Designing a minibinder for SsrA-binding protein

The target is SsrA-binding protein, which works with tmRNA to rescue stalled bacterial ribosomes. The site spans strands bearing aromatic and aliphatic side chains, largely polar loops beside them, and a helix rich in charged residues.

The target sequence is: MTFRLIAENRKARFNYEIIEKIEAGIVLQGTEVKSIRAGKMTLADSYAVVNREELYWLNGQIAHYEHGNIHNHEPFRSRKLLLRHKEISRLIGLVKEKGLSIIPLRAYWKGSKVKLELGIAKGKKLYDKRATTKERDWQREKQRILKTNH

The starting design is a helical minibinder of 94 residues: MSEEEKEREFYKILKRIMELAEKVAPSKRQKKYIKKLEKRLRERYRKGELTRKDYEEFFKEMAKIFRRSGNQELEFEFHEAYREMYKLVFGKEE

All structures and binding effects here are computed rather than measured, and they could be mistaken. Both chains have a phenylalanine at position 76, so it matters which F76 is meant.

Does the binder swap R83H damage binding to the target? It doesn't; predicted binding improves. In the binder's fourth helix, arginine simply rests against target E74. Histidine keeps that contact, hydrogen bonds to E74 and to the backbone of target F76, and lies against target F76 and R77 as the binder repositions. A more compact polar side chain seems to suit this loop. R83H is carried forward.

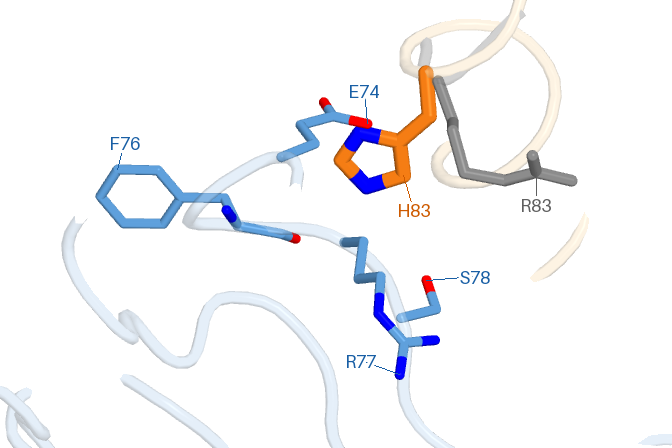
The R83H swap near target E74, F76, R77 and S78, with the old binder laid onto the new pose, the old side chain gray, the new one orange and target residues blue. These views use one predicted model apiece and draw its polar contacts as dashes; the text follows the consensus of the predictions, so the two can differ.

Does the Q72V variant hold onto the target as well as the best design so far? No, it is predicted to hold on less well. Valine preserves this fourth-helix position's contact with target V49, but its side chain cannot make glutamine's hydrogen bond to the backbone of target V50. Binder E73 also lets go of target N51 and R52. New contacts from the third helix apparently do not compensate, and the swap is dropped.

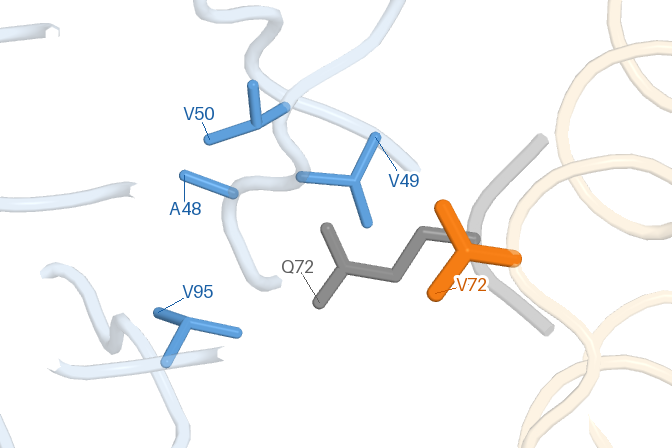
The Q72V swap beside target A48, V49, V50 and V95.

What is the verdict on E75M with E80L: tighter, looser or the same binding? Looser, by prediction. Both swaps replace fourth-helix acids with hydrophobic residues. Methionine lies against target Y47 and V49 but gives up the hydrogen bond to Y47. Leucine loses the hydrogen bond to target S78 and finds no lasting partner, while binder E73 again loses its contacts. The lost polar bonds may explain the result, though neither swap can be blamed alone. Neither is kept.

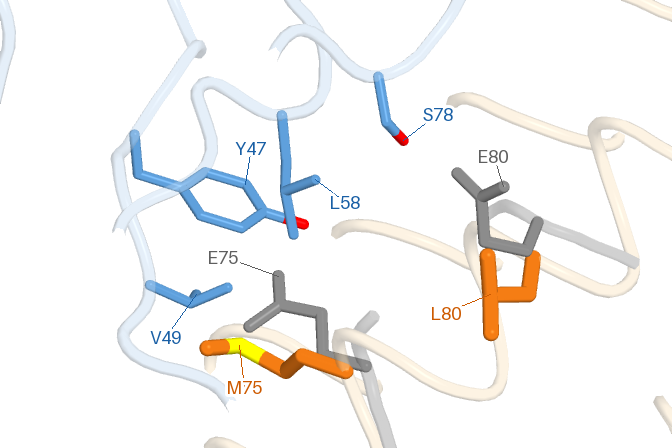
The E75M and E80L swaps with target Y47, V49, L58 and S78.

Is Q72G with H83S harmful or helpful? Helpful, according to the prediction. Glycine only grazes target V49 and V50, while serine keeps the hydrogen bond to target E74 and sheds histidine's other contacts. Elsewhere, binder F59 meets target F76, binder H79 meets target N59, and binder Y86 hydrogen bonds to target H64. Binder E73 disengages here too, so its contacts appear dispensable. Smaller side chains may let the fourth helix settle better, but the credit belongs to the pair. This becomes the best design so far.

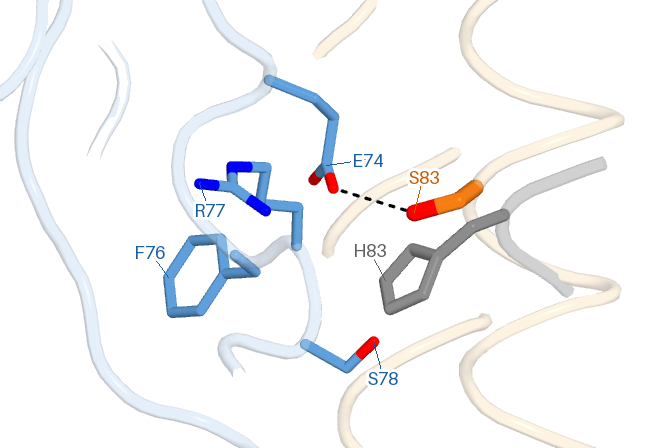
The H83S swap beside target E74, F76, R77 and S78.

Do R68P and F76Q together damage binding? They do; predicted binding suffers badly. Binder position 68 has no lasting target contact before or after, but proline may distort the third helix. In the fourth, glutamine still touches target N51 and Y56 and adds a hydrogen bond to target S78, yet lacks phenylalanine's hydrophobic ring. The binder moves and, despite some new contacts, its E80 and S83 lose their hydrogen bonds to target S78 and E74. Either swap could be responsible, and both are discarded.

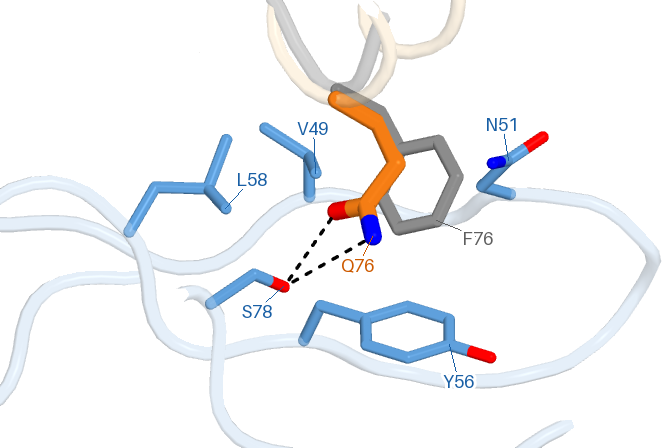
The F76Q swap among target V49, N51, Y56, L58 and S78, with the old binder laid onto the new pose.

Does the design with E75A and E94K still hold on as well as before? Yes, and it is predicted to do even better. Alanine gives up glutamate's hydrogen bond to target Y47 and its contact with V49, only brushing Y47 and L58. At the binder's tail, lysine loses a faint contact with target I70. The binder resettles, with its R67 hydrogen bonding to target Y16 and the backbone of D45, and its E56 meeting target F76. Trimming position 75 may make room for this arrangement, although the swaps are not tested separately. Both are carried forward.

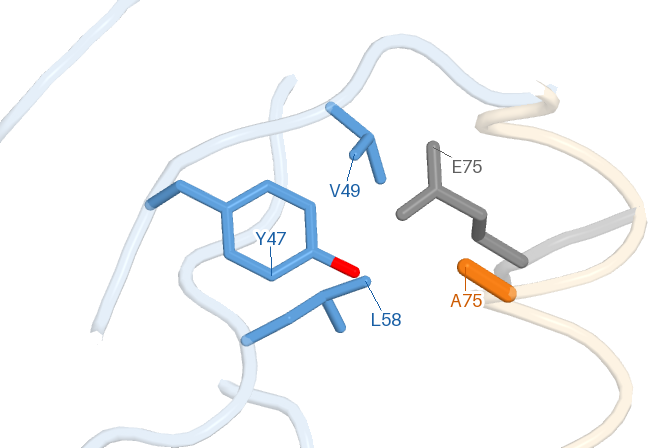
The E75A swap next to target Y47, V49 and L58.

Does K28R make binding tighter, looser or the same? About the same, as modelled. Neither positively charged residue at this second-helix position engages the target steadily. Binder R29 gains a salt bridge to target E135 and binder Y33 meets target W138, while binder E56 leaves target F76. These changes bring no clear advantage, so K28 stays.

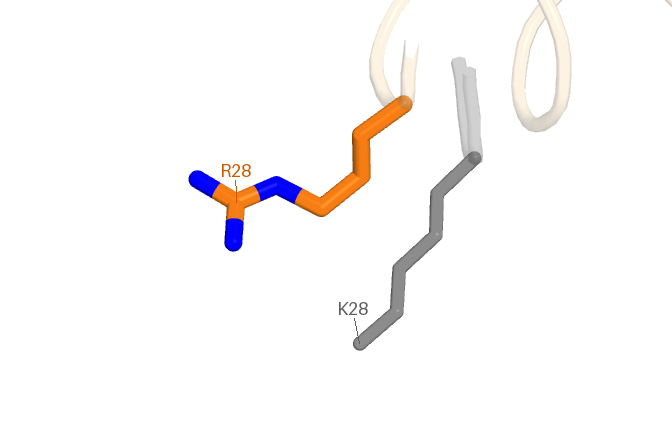
The K28R swap, with no target residue close enough to be drawn.

Is E80F with S83H harmful or helpful? Very harmful, the prediction suggests. Phenylalanine, like leucine before it, removes the hydrogen bond from binder position 80 to target S78 and gains no stable contact. Histidine at 83 still bonds to target E74 and also leans against it, but binder F76 loses touch with target S78. Histidine was useful earlier, which casts suspicion on E80F, though it might fit less well in this altered design. Both swaps are dropped.

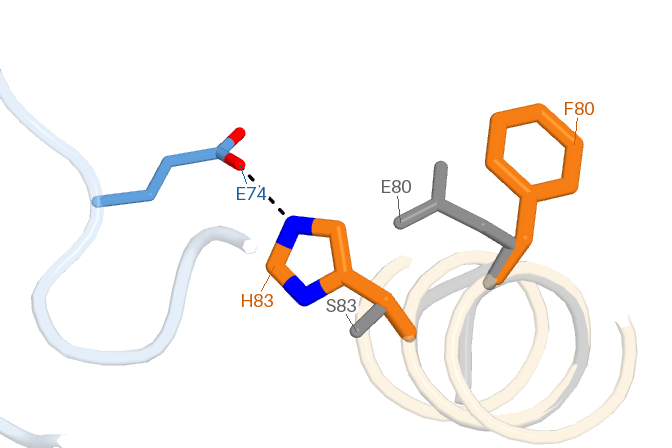
The S83H and E80F swaps with target E74, the old binder laid onto the new pose.

Does S83K damage binding? It does; computed binding falls sharply. Lysine might seem a natural partner for the acidic target E74, but it hardly touches that residue, and serine's hydrogen bond is lost. The binder shifts, its H79 bonding to the backbone of target N59 while its F76 parts from target S78. Taken with the starting arginine, this suggests that long, positive side chains fit poorly here despite the opposite charge nearby. Serine stays.

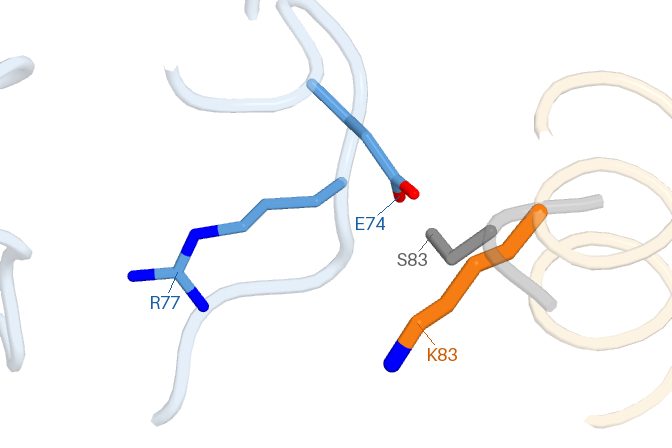
The S83K swap near target E74 and R77.

Does the R67Y variant hold on as well as the best design so far? No, its predicted hold is far weaker. From the third helix, arginine lies against target Y47 and hydrogen bonds to target Y16 and the backbone of D45. Tyrosine retains the Y47 and Y16 interactions but misses the backbone. The binder also moves, and its F76 loses contact with target S78. Arginine's flexible reach and branched, hydrogen-donating tip probably suit this spot better than a rigid ring does. R67 is retained.

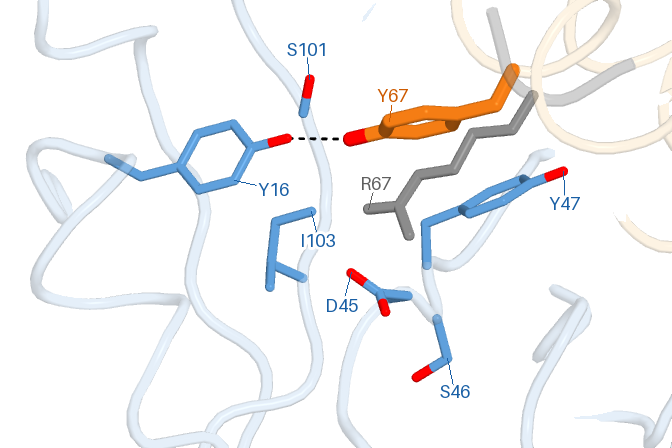
The R67Y swap among target Y16, D45, S46, Y47, S101 and I103.

What is the verdict on H79T: tighter, looser or the same? Tighter, by prediction. Histidine, in the middle of the fourth helix, sits against target L58 and N59. Threonine keeps L58 and trades N59 for target R77 and S78. Its short, branched side chain may fit more snugly between the target's strand and the neighbouring loop. This becomes the best design so far.

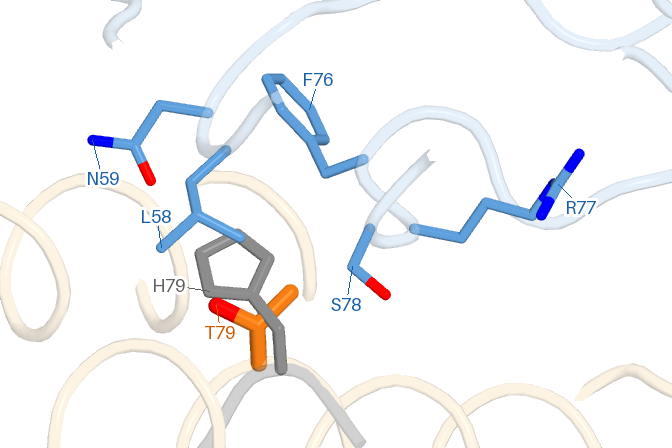
The H79T swap with target L58, N59, F76, R77 and S78.

Is A63K with F76L harmful or helpful? Harmful, as modelled. Lysine in the third helix makes fuller contact with target N59 than alanine does, and binder R68 gains a salt bridge to target E135. Leucine keeps target N51 and Y56 but no longer reaches S78. Binder E56 and F59 also come away from target F76, and F59 from target N59. Leucine may fill the space less well than a ring, or lysine may displace its neighbours. This design cannot separate the two possibilities, and neither swap is kept.

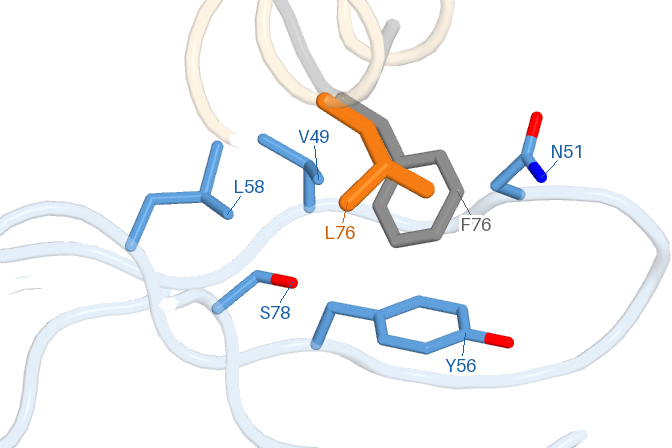
The F76L swap among target V49, N51, Y56, L58 and S78.

Does K23E damage binding? It doesn't; predicted binding is about level. The swap reverses a charge in the binder's first helix, where neither residue has a lasting contact with the target, which probably explains the indifference. The best design so far keeps K23.

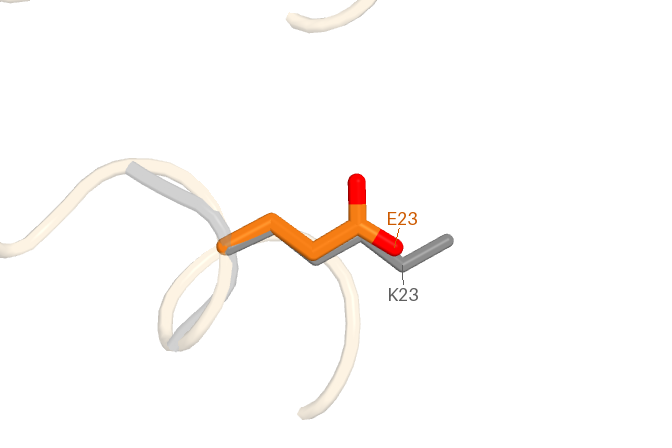
The K23E swap, with no target residue near enough to appear.

Does the E56A variant still hold on as well as before? Yes, about as well, the prediction says. Glutamate in the third helix rests against target F76, whereas alanine only skims it. A charged side chain beside an aromatic ring may contribute little, so shortening it would cost little. The swap is not carried forward.

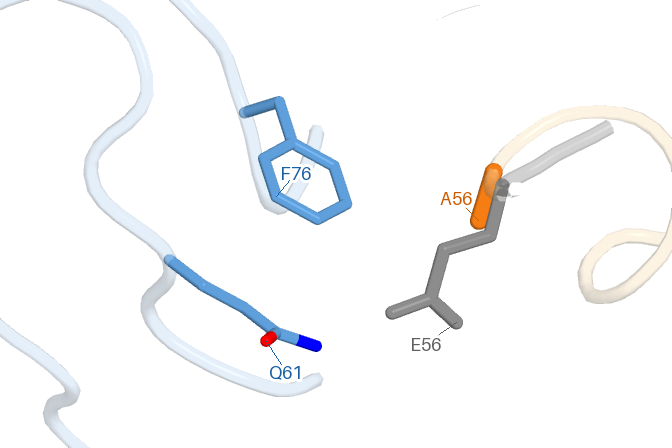
The E56A swap beside target Q61 and F76.

Is binding tighter, looser or the same with E22L? Much the same, as computed. This first-helix position has no regular partner on the target, whether it is acidic or hydrophobic. Binder Q30 picks up a contact with target W138 without evident benefit, and E22 stays.

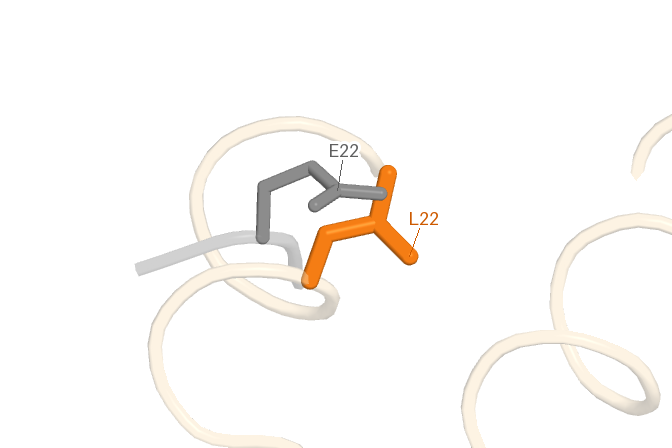
The E22L swap, with no target residue within drawing range.

Is P26K harmful or helpful? Helpful, by prediction. Neither proline nor lysine in this binder loop touches the target steadily. The gains appear in the fourth helix, where binder Y82 settles against target F76 and hydrogen bonds to its backbone, and binder Y86 leans on target H64. Replacing a rigid proline may let the helices adjust, but the contacts at position 26 do not explain the result. The swap is kept.

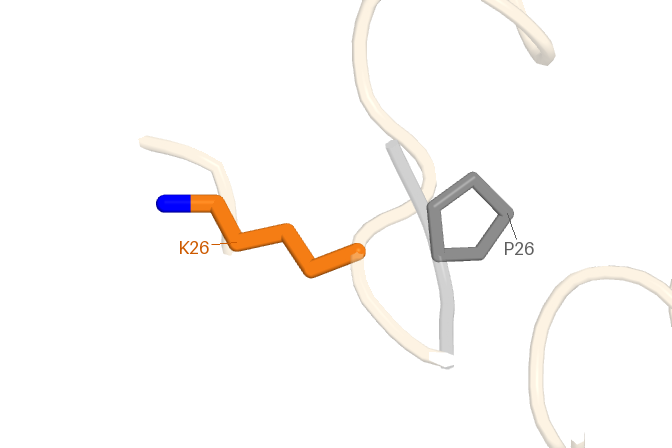
The P26K swap, with no target residue close enough to be shown.

The best design overall carries P26K, Q72G, E75A, H79T, R83S and E94K. It is predicted to bind far better than the starting design, and its interface is modelled with confidence.

Its sequence is: MSEEEKEREFYKILKRIMELAEKVAKSKRQKKYIKKLEKRLRERYRKGELTRKDYEEFFKEMAKIFRRSGNGELAFEFTEAYSEMYKLVFGKEK

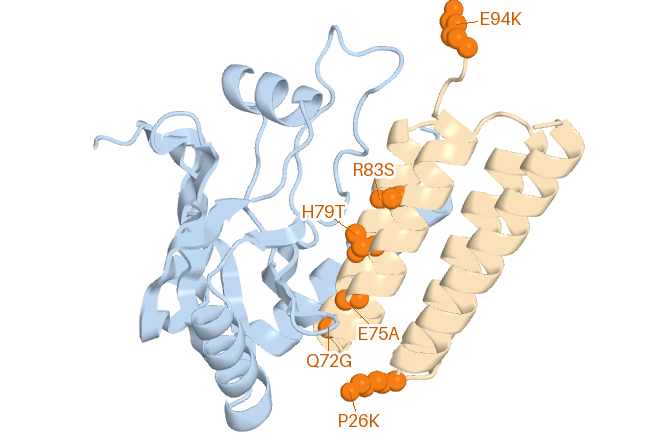
The whole final complex, with the target pale blue, the binder pale orange and the side chains that differ from the start as orange spheres.

What does this target want from a binder? The predictions favor a fourth helix lying along the target's strands and the loop from E74 to S78. They favor an aromatic ring at binder position 76 against target N51, Y56 and S78, a compact threonine at 79 against target L58 and the loop, and glutamate at 80 to hydrogen bond with target S78. Binder position 83 does best with a compact polar residue next to target E74, and binder Y82 and Y86 add ring contacts and hydrogen bonds around target F76 and H64. Small residues at binder positions 72 and 75 also fare well, although the evidence at 72, 75, 76 and 80 comes mostly from paired swaps.

In the third helix, the predictions favor arginine at 67, linking target Y16, Y47 and the backbone of D45, while binder F59 rests on target N59 and F76. The final model also engages the target's helix, with salt bridges from binder R29 and K64 to target E135 and E141 and with binder Y33 against target W138, though no swap tests these directly.

The predictions argue against long, positive side chains at binder position 83, tyrosine at 67 and valine at 72. Less certainly, they disfavor hydrophobic residues at 80, losing the ring at 76, and proline within the third helix.